# Substitutions in a minibinder against an archaeal hydrolase

The target is L-2-amino-thiazoline-4-carboxylic acid hydrolase from a Candidatus Aenigmatarchaeota archaeon: MDSLEIEKKYIEERVKVLRALEKSSGKKIIDRAADEKKRLIEKRIKEEYKNIIPVNMDQFFKIIFSDFEGINRITNFTVLEKTKNHLKVRMNKCWYAEIYRKLKAEDIGLKMVCMMDPVMNKALNPKIKMSRPKKLMLGHDCCIFEYWLKE

The starting binder has 92 residues: MLSIEERKKNLRDILEAFVRMSRLADILVEMSDDKNSEFFDIFEKLTRQIEEGLEDFEKIFSDPDYADDDLFRLVTAILELIEEIMEFAAKV

Predicted starting complex, target first:
Amino acid sequence: MDSLEIEKKYIEERVKVLRALEKSSGKKIIDRAADEKKRLIEKRIKEEYKNIIPVNMDQFFKIIFSDFEGINRITNFTVLEKTKNHLKVRMNKCWYAEIYRKLKAEDIGLKMVCMMDPVMNKALNPKIKMSRPKKLMLGHDCCIFEYWLKE
Amino acid sequence: MLSIEERKKNLRDILEAFVRMSRLADILVEMSDDKNSEFFDIFEKLTRQIEEGLEDFEKIFSDPDYADDDLFRLVTAILELIEEIMEFAAKV
């Protein structure tokens, strides 16, 4: 069993836990769980990248889209534009979206995965603005990520 | 709203899911082949926190007046620790 198969099983169990907690404590529990994760992600990013924050667009692209083993197993993306002030990426496949949609838990996936991206953006450089008009998690045909760096 | 019996079943289901996730964490750590002290320290910390969390679940399970907010805090803290192991192991 490889690490992605193990992570898939974690996602399945996490969905079960969050659904059970939702049954016990109400529908807003997923929002509260997401809020706690946002705080943790902000802290982790600021600690891990403290020596280069605020990042420029090249560093941002490498951190978010390029620099870890297995990226090709979880996503399939095309860079549509990359300059010092603008980055646009089309993502045609997202392993997380495939799993959460199969589990009929895209509401959880949106909050616990997709909505963490703006938190990472802001932690890396608050002057980078983000737009995400299409999301595979919501059933669109791709994700579109667009970023602008205003200096 | 869930009955008392339904809430107890839900809590047991959560506990069983945590046990399964802890076993997956153990497998992932063994697959890393990383024996350095930093990785071992993180793994010991997670194991201890999971054990403490399971003890707190037993207290909550035995207390019919437990607060939902205490359950929420415990559940999310454990999920975040497991996620830390998943992220650390993925780097190796």
């Amino acid at each position: 069993m490889d690490s992605l198969e193990i992570e898939k099983k974690y996602i399945e169990e996490r969905v079960k836990v969050l659904r059970a907690l939702e049954k016990s404590s109400g529908k807003k529990i997923i929002d509260r769980a997401a809020d706690e994760k946002k705080r943790l992600i902000e802290k982790r990013i600021k600690e891990e990248y403290k020596n280069i924050i605020p990042v420029n667009m090249d560093q941002f692209f490498k951190i978010i889209f390029s620099d870890f083993e297995g990226i090709n197993r979880i996503t399939n993306f095309t860079v549509l534009e990359k300059t010092k002030n603008h980055l646009k990426v089309r993502m045609n496949k997202c392993w997380y979206a495939e799993i959460y949609r199969k589990l009929k838990a895209e509401d959880i996936g949106l909050k616990m995965v997709c909505m963490m991206d703006p938190v990472m953006n802001k932690a890396l450089n608050p002057k980078i603005k983000m737009s995400r008009p299409k999301k595979l998690m919501l059933g669109h045909d791709c994700c579109i990520f667009e970023y602008w760096l205003k200096e | 709203m869930l009955s008392i019996e339904e809430r107890k079943k839900n809590l047991r289901d959560i506990l069983e899911a945590f046990v399964r996730m802890s076993r997956l964490a153990d497998i992932l750590v063994e697959m890393s082949d990383d024996k350095n002290s930093e990785f071992f320290d993180i793994f010991e910390k997670l194991t201890r926190q999971i054990e403490e969390g399971l003890e707190d679940f037993e207290k909550i399970f035995s207390d019919p007046d437990y607060a939902d907010d205490d359950l929420f805090r415990l559940v999310t803290a454990i999920l975040e620790l497991i996620e830390e192991i998943m992220e650390f192991a993925a780097k190796v």

The site is a mostly helical surface near the target's N terminus. The binder's first and third helices cover target Ile6, Tyr10, Val17, Ala20 and Leu21, with charged residues nearby. All structures and binding effects described here are computed, not measured. Each trial alters the binder and is compared with the baseline, the best design so far.

## Trial 1: Ala90 to Arg

Ala90, in the third helix, has no lasting contact with the target. The substitution is predicted to improve binding and enters the baseline. Arg90 forms a salt bridge with target Glu7 and rests against target Phe68, while binder Met21 gains contact with target Arg14. The long, positive side chain probably helps by reaching an acid that alanine cannot.

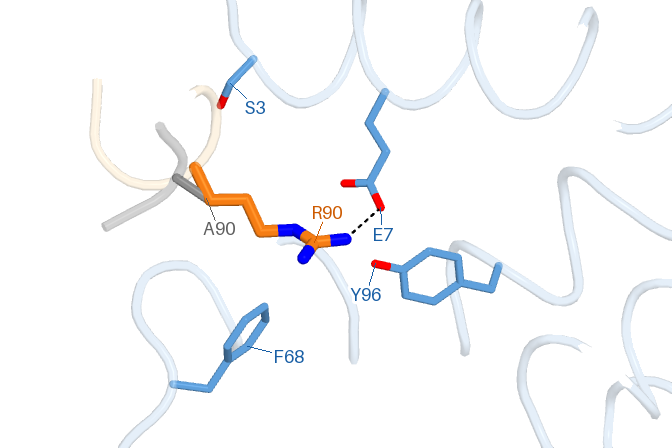
Ala90 to Arg near target Glu7 and Phe68, with the old side chain gray, the new one orange and target residues blue. The close-ups each come from a single predicted structure, whose polar contacts are dashed; only those that persist from model to model count as bonds in the text.

## Trial 2: Leu79 to Trp and Ile82 to Tyr

In the third helix, Leu79 grazes target Arg14 and Leu18, and Ile82 lies against target Tyr10. The pair ranks lower and is dropped. Trp79 presses on target Arg14, Leu18 and Ala33, and Tyr82 keeps the Tyr10 contact, but binder Met21 loses its contact with Arg14. One or both rings may crowd the interface.

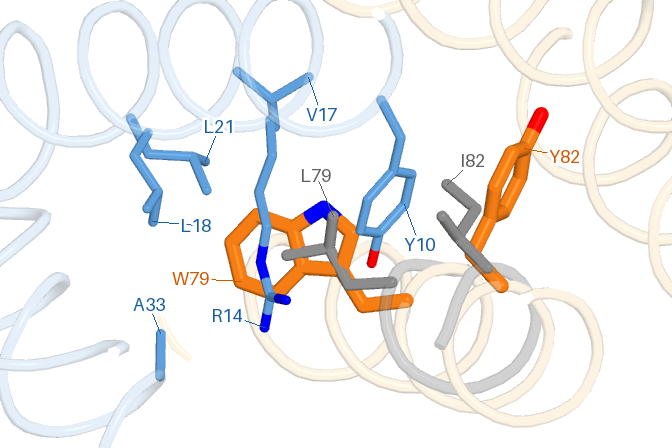
Leu79 to Trp and Ile82 to Tyr, with target Tyr10, Arg14, Leu18 and Ala33.

## Trial 3: Asp68 to Trp and Met86 to Ile

Asp68 brushes target Ser25, while Met86 contacts target Glu7 and Tyr10. Computed binding goes down sharply, so the baseline stands. Trp68 meets target Ser24 and Ile86 keeps both partners, but binder Met21 and Phe72 lose target Arg14 and Ala33, respectively. Either substitution could be shifting the fit.

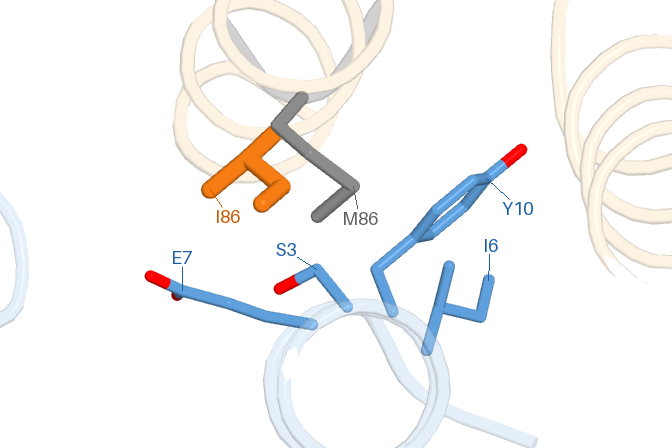
Met86 to Ile beside target Glu7 and Tyr10.

## Trial 4: Ile14 to Asn and Asp68 to Ser

Ile14, in the first helix, sits against target Ala20, and Asp68 lies just within reach of target Ser25. Together the substitutions are predicted to be very harmful and are discarded. No reliable binding arrangement emerges. A polar amide may suit the nonpolar patch poorly, though Ser68 could also contribute.

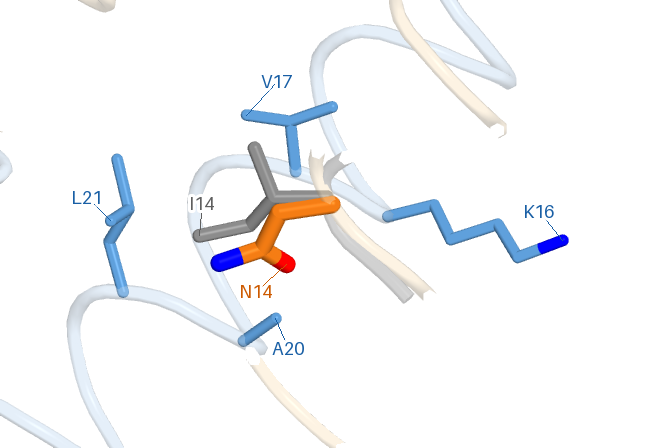
Ile14 to Asn near target Val17, Ala20 and Leu21.

## Trial 5: Arg20 to Tyr

Arg20 makes a salt bridge with target Glu13 but also lies near the positive target Lys16. The variant is inferior by the score and is set aside. Tyr20 still touches Glu13 without pairing charges, suggesting that the bridge is worth more than relief from repulsion.

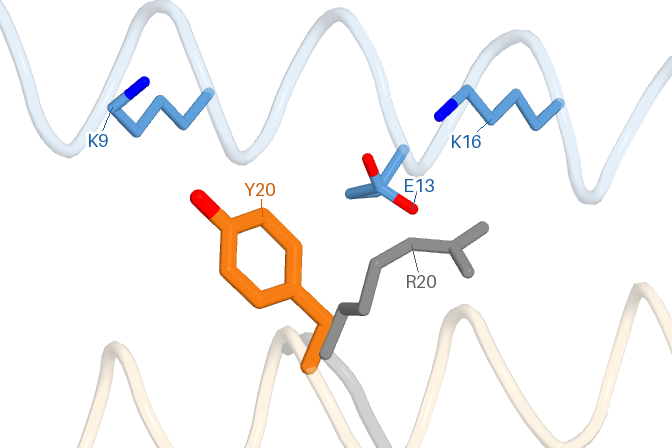
Arg20 to Tyr with target Glu13 and Lys16.

## Trial 6: Glu83 to Leu

In the baseline, Glu83 forms a salt bridge with target Arg14. Leucine is predicted to impair binding severely and is not kept. The complex cannot be modelled with confidence. Removing the carboxylate probably leaves a positive part of the target without a partner.

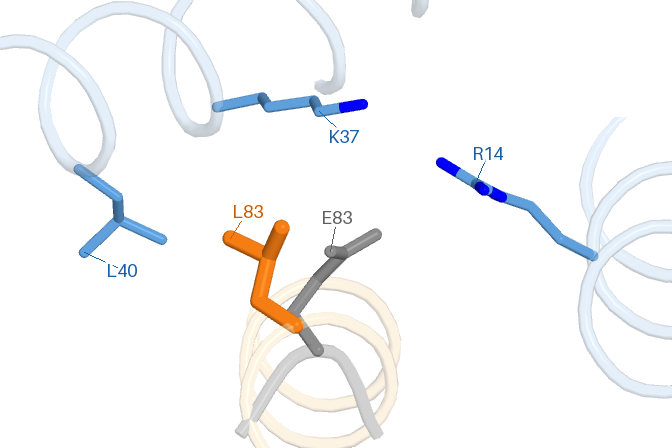
Glu83 to Leu near target Arg14, Lys37 and Leu40.

## Trial 7: Asn10 to Asp and Glu83 to Ile

Asn10 contacts target Lys23, and Glu83 pairs with target Arg14. This design ranks far lower, leaving the baseline unchanged. Its placement on the target is uncertain. Losing the acid at 83 could be explanation enough, as with leucine, so the effect of Asp10 is unknown.

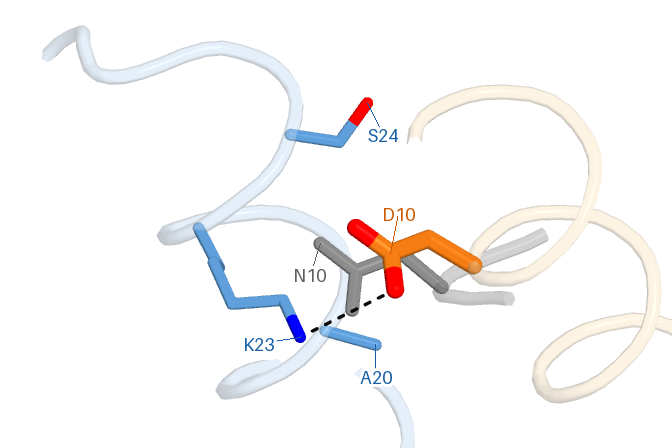
Asn10 to Asp beside target Ala20, Lys23 and Ser24.

## Trial 8: Ile85 to Tyr

Ile85, in the third helix, makes only glancing contact with target Tyr10. Computed binding goes up, and Tyr85 joins the baseline. The new ring has no stable target contact. Binder Glu83 gains a hydrogen bond to target Tyr10, while binder Met31 and Met86 lose target Asp2 and Glu7, respectively. The benefit may be indirect, through a small adjustment of the helix.

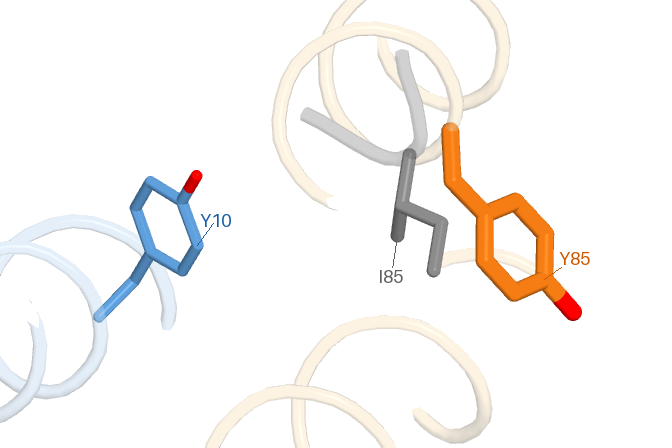
Ile85 to Tyr near target Tyr10.

## Trial 9: Arg7 to Ile

Arg7, early in the first helix, skims target Ser24. The substitution is predicted to be strongly harmful and is rejected. Ile7 makes no persistent target contact, but losing so slight an interaction does not explain the size of the drop.

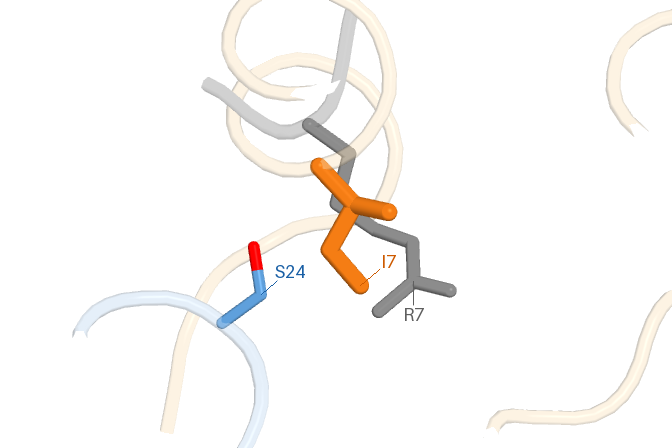
Arg7 to Ile near target Ser24.

## Trial 10: Asp13 to His and Ala67 to Thr

Neither Asp13, in the first helix, nor Ala67, in a loop, holds a contact with the target. The pair is superior by the score and is carried forward. The new residues also stay clear of the target, yet binder Leu2, Met31 and Glu87 gain contacts with target Ser24, Asp2 and Arg44, respectively. The effect seems indirect and cannot be assigned to either substitution.

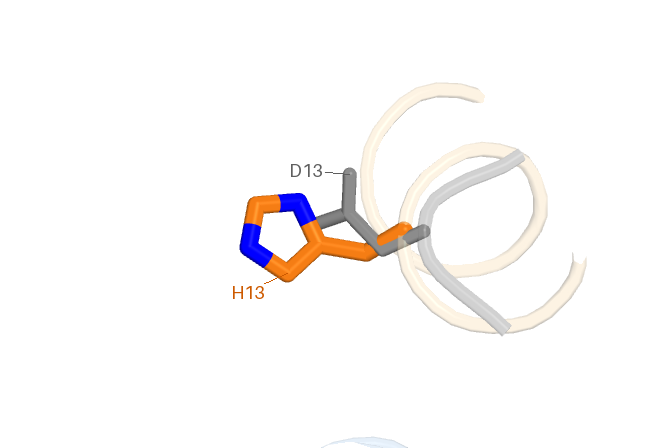
Asp13 to His, with no target residue close enough to draw.

## Trial 11: Leu28 to Gln

Leu28, in the first helix, covers target Ser3 and Ile6. Glutamine is predicted to impair binding, so leucine stays. Gln28 retains only Ile6, and binder Leu79 loses target Val17. A polar amide is probably a poorer neighbor for the nonpolar Ile6.

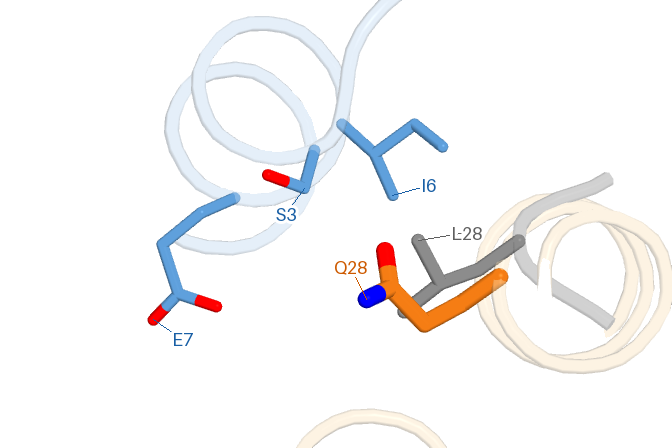
Leu28 to Gln with target Ser3 and Ile6.

## Trial 12: Asp68 to Glu

Asp68 now rests against target Ser25. The substitution is predicted to be harmless but brings no clear gain, and the baseline keeps aspartate. Glu68 preserves the charge and hydrogen bonds to Ser25, perhaps adding little where water competes for both partners.

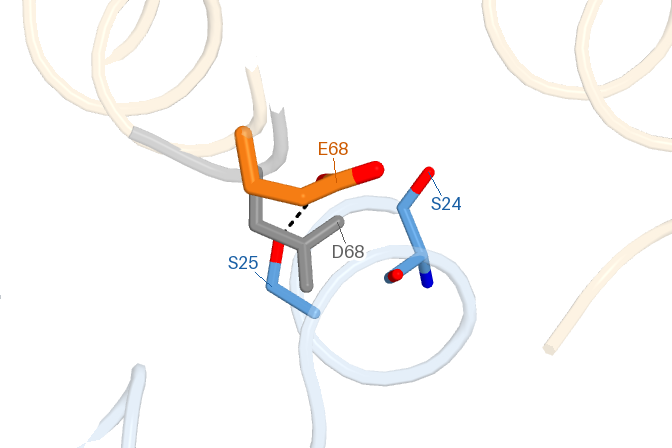
Asp68 to Glu beside target Ser24 and Ser25.

## Trial 13: Ile27 to Met and Ile82 to Gly

Ile27 contacts target Ile6, and Ile82 contacts target Tyr10. Computed binding goes down steeply, and neither substitution is retained. Met27 touches target Met1 instead, and the Gly82 backbone hydrogen bonds to Tyr10. Among other rearrangements, binder Glu83 gains a salt bridge with target Lys37 but loses its hydrogen bond to Tyr10. Glycine may leave a cavity and loosen the helix, although its effect is not isolated.

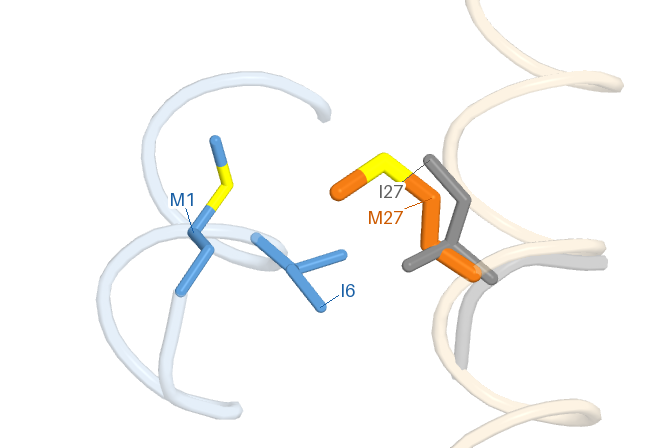
Ile27 to Met with target Met1 and Ile6.

## Trial 14: Met21 to Tyr and Leu28 to Met

Met21 nestles among target Tyr10, Glu13 and Arg14, while Leu28 covers target Ser3 and Ile6. The variant is far inferior by the score and is abandoned. No trustworthy complex is predicted. A rigid ring may not fit where flexible methionine does, but Met28 may share the blame.

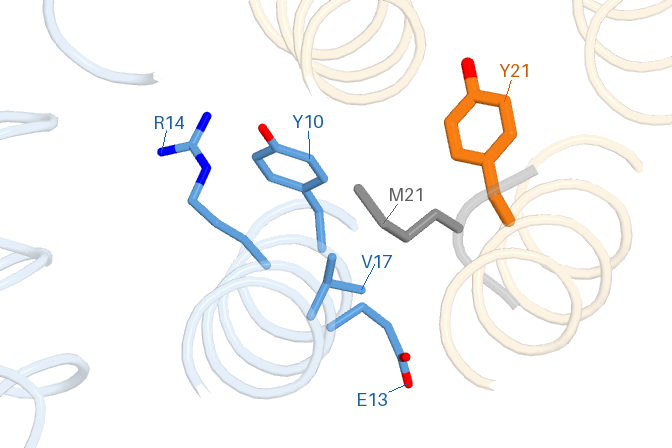
Met21 to Tyr among target Tyr10, Glu13, Arg14 and Val17.

## Trial 15: Phe18 to Leu and Glu87 to His

Phe18 lies against target Val17, and Glu87 forms a salt bridge with target Arg44. The pair ranks higher and becomes the baseline. Leu18 keeps the Val17 contact, and His87 touches Arg44 without the bridge. Binder Lys91 gains a salt bridge with target Glu48, while binder Phe72 loses target Glu36. The new charge pair may offset the old one, but neither substitution can be credited alone.

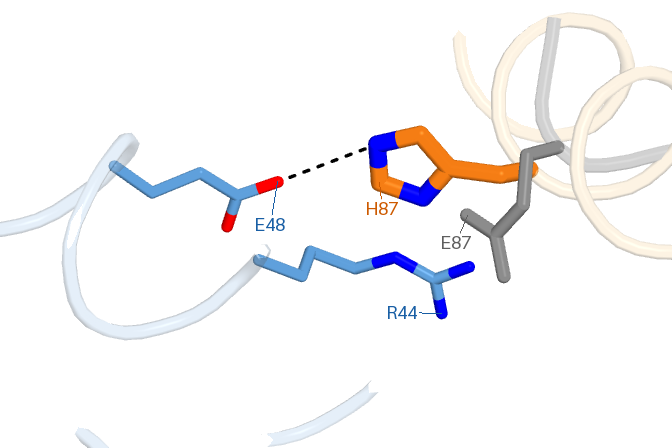
Glu87 to His near target Arg44 and Glu48.

## The resulting design

The best design carries Asp13 to His, Phe18 to Leu, Ala67 to Thr, Ile85 to Tyr, Glu87 to His and Ala90 to Arg. It ranks far higher than the start, and its interface is modelled with confidence.

Its sequence is: MLSIEERKKNLRHILEALVRMSRLADILVEMSDDKNSEFFDIFEKLTRQIEEGLEDFEKIFSDPDYTDDDLFRLVTAILELIEEYMHFARKV

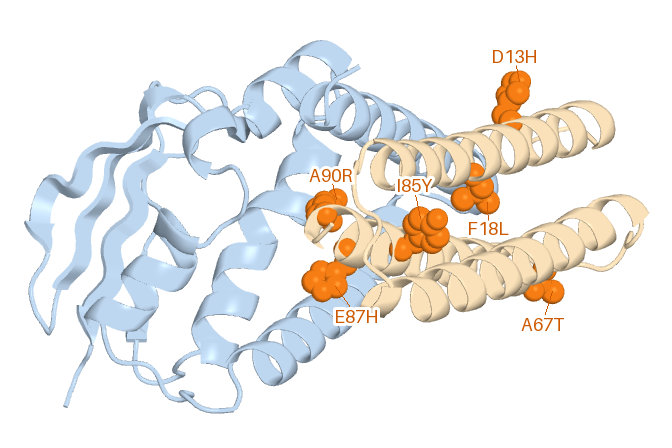
The final complex, with the target pale blue, the binder pale orange and side chains that differ from the start as orange spheres.

## What this target wants

The predictions favor a nonpolar core of mostly medium-sized side chains. Binder Leu24, Ile27, Leu28 and Met31 cover target Ile6, and binder Met21, Ile82 and Met86 surround target Tyr10. Binder Ile14, Leu18, Leu71, Val75 and Leu79 meet target Val17, Ala20 and Leu21, while binder Phe72 lies on target Ile29 and Ala33. Several of these positions are never varied alone, or at all.

Around that core, the predictions favor complementary charges: an acid at binder position 83 for target Arg14, and arginines at 20 and 90 for target Glu13 and Glu7. Binder Asp69 and Lys91 also pair with target Arg32 and Glu48, and either acid serves at binder position 68. Binder Arg7 and Tyr85 are preferred to isoleucine despite little direct contact.

The predictions argue against a nonpolar residue at binder position 83, tyrosine at 20 and glutamine at 28. Paired substitutions suggest, less firmly, avoiding larger rings, glycine or polar groups in the core.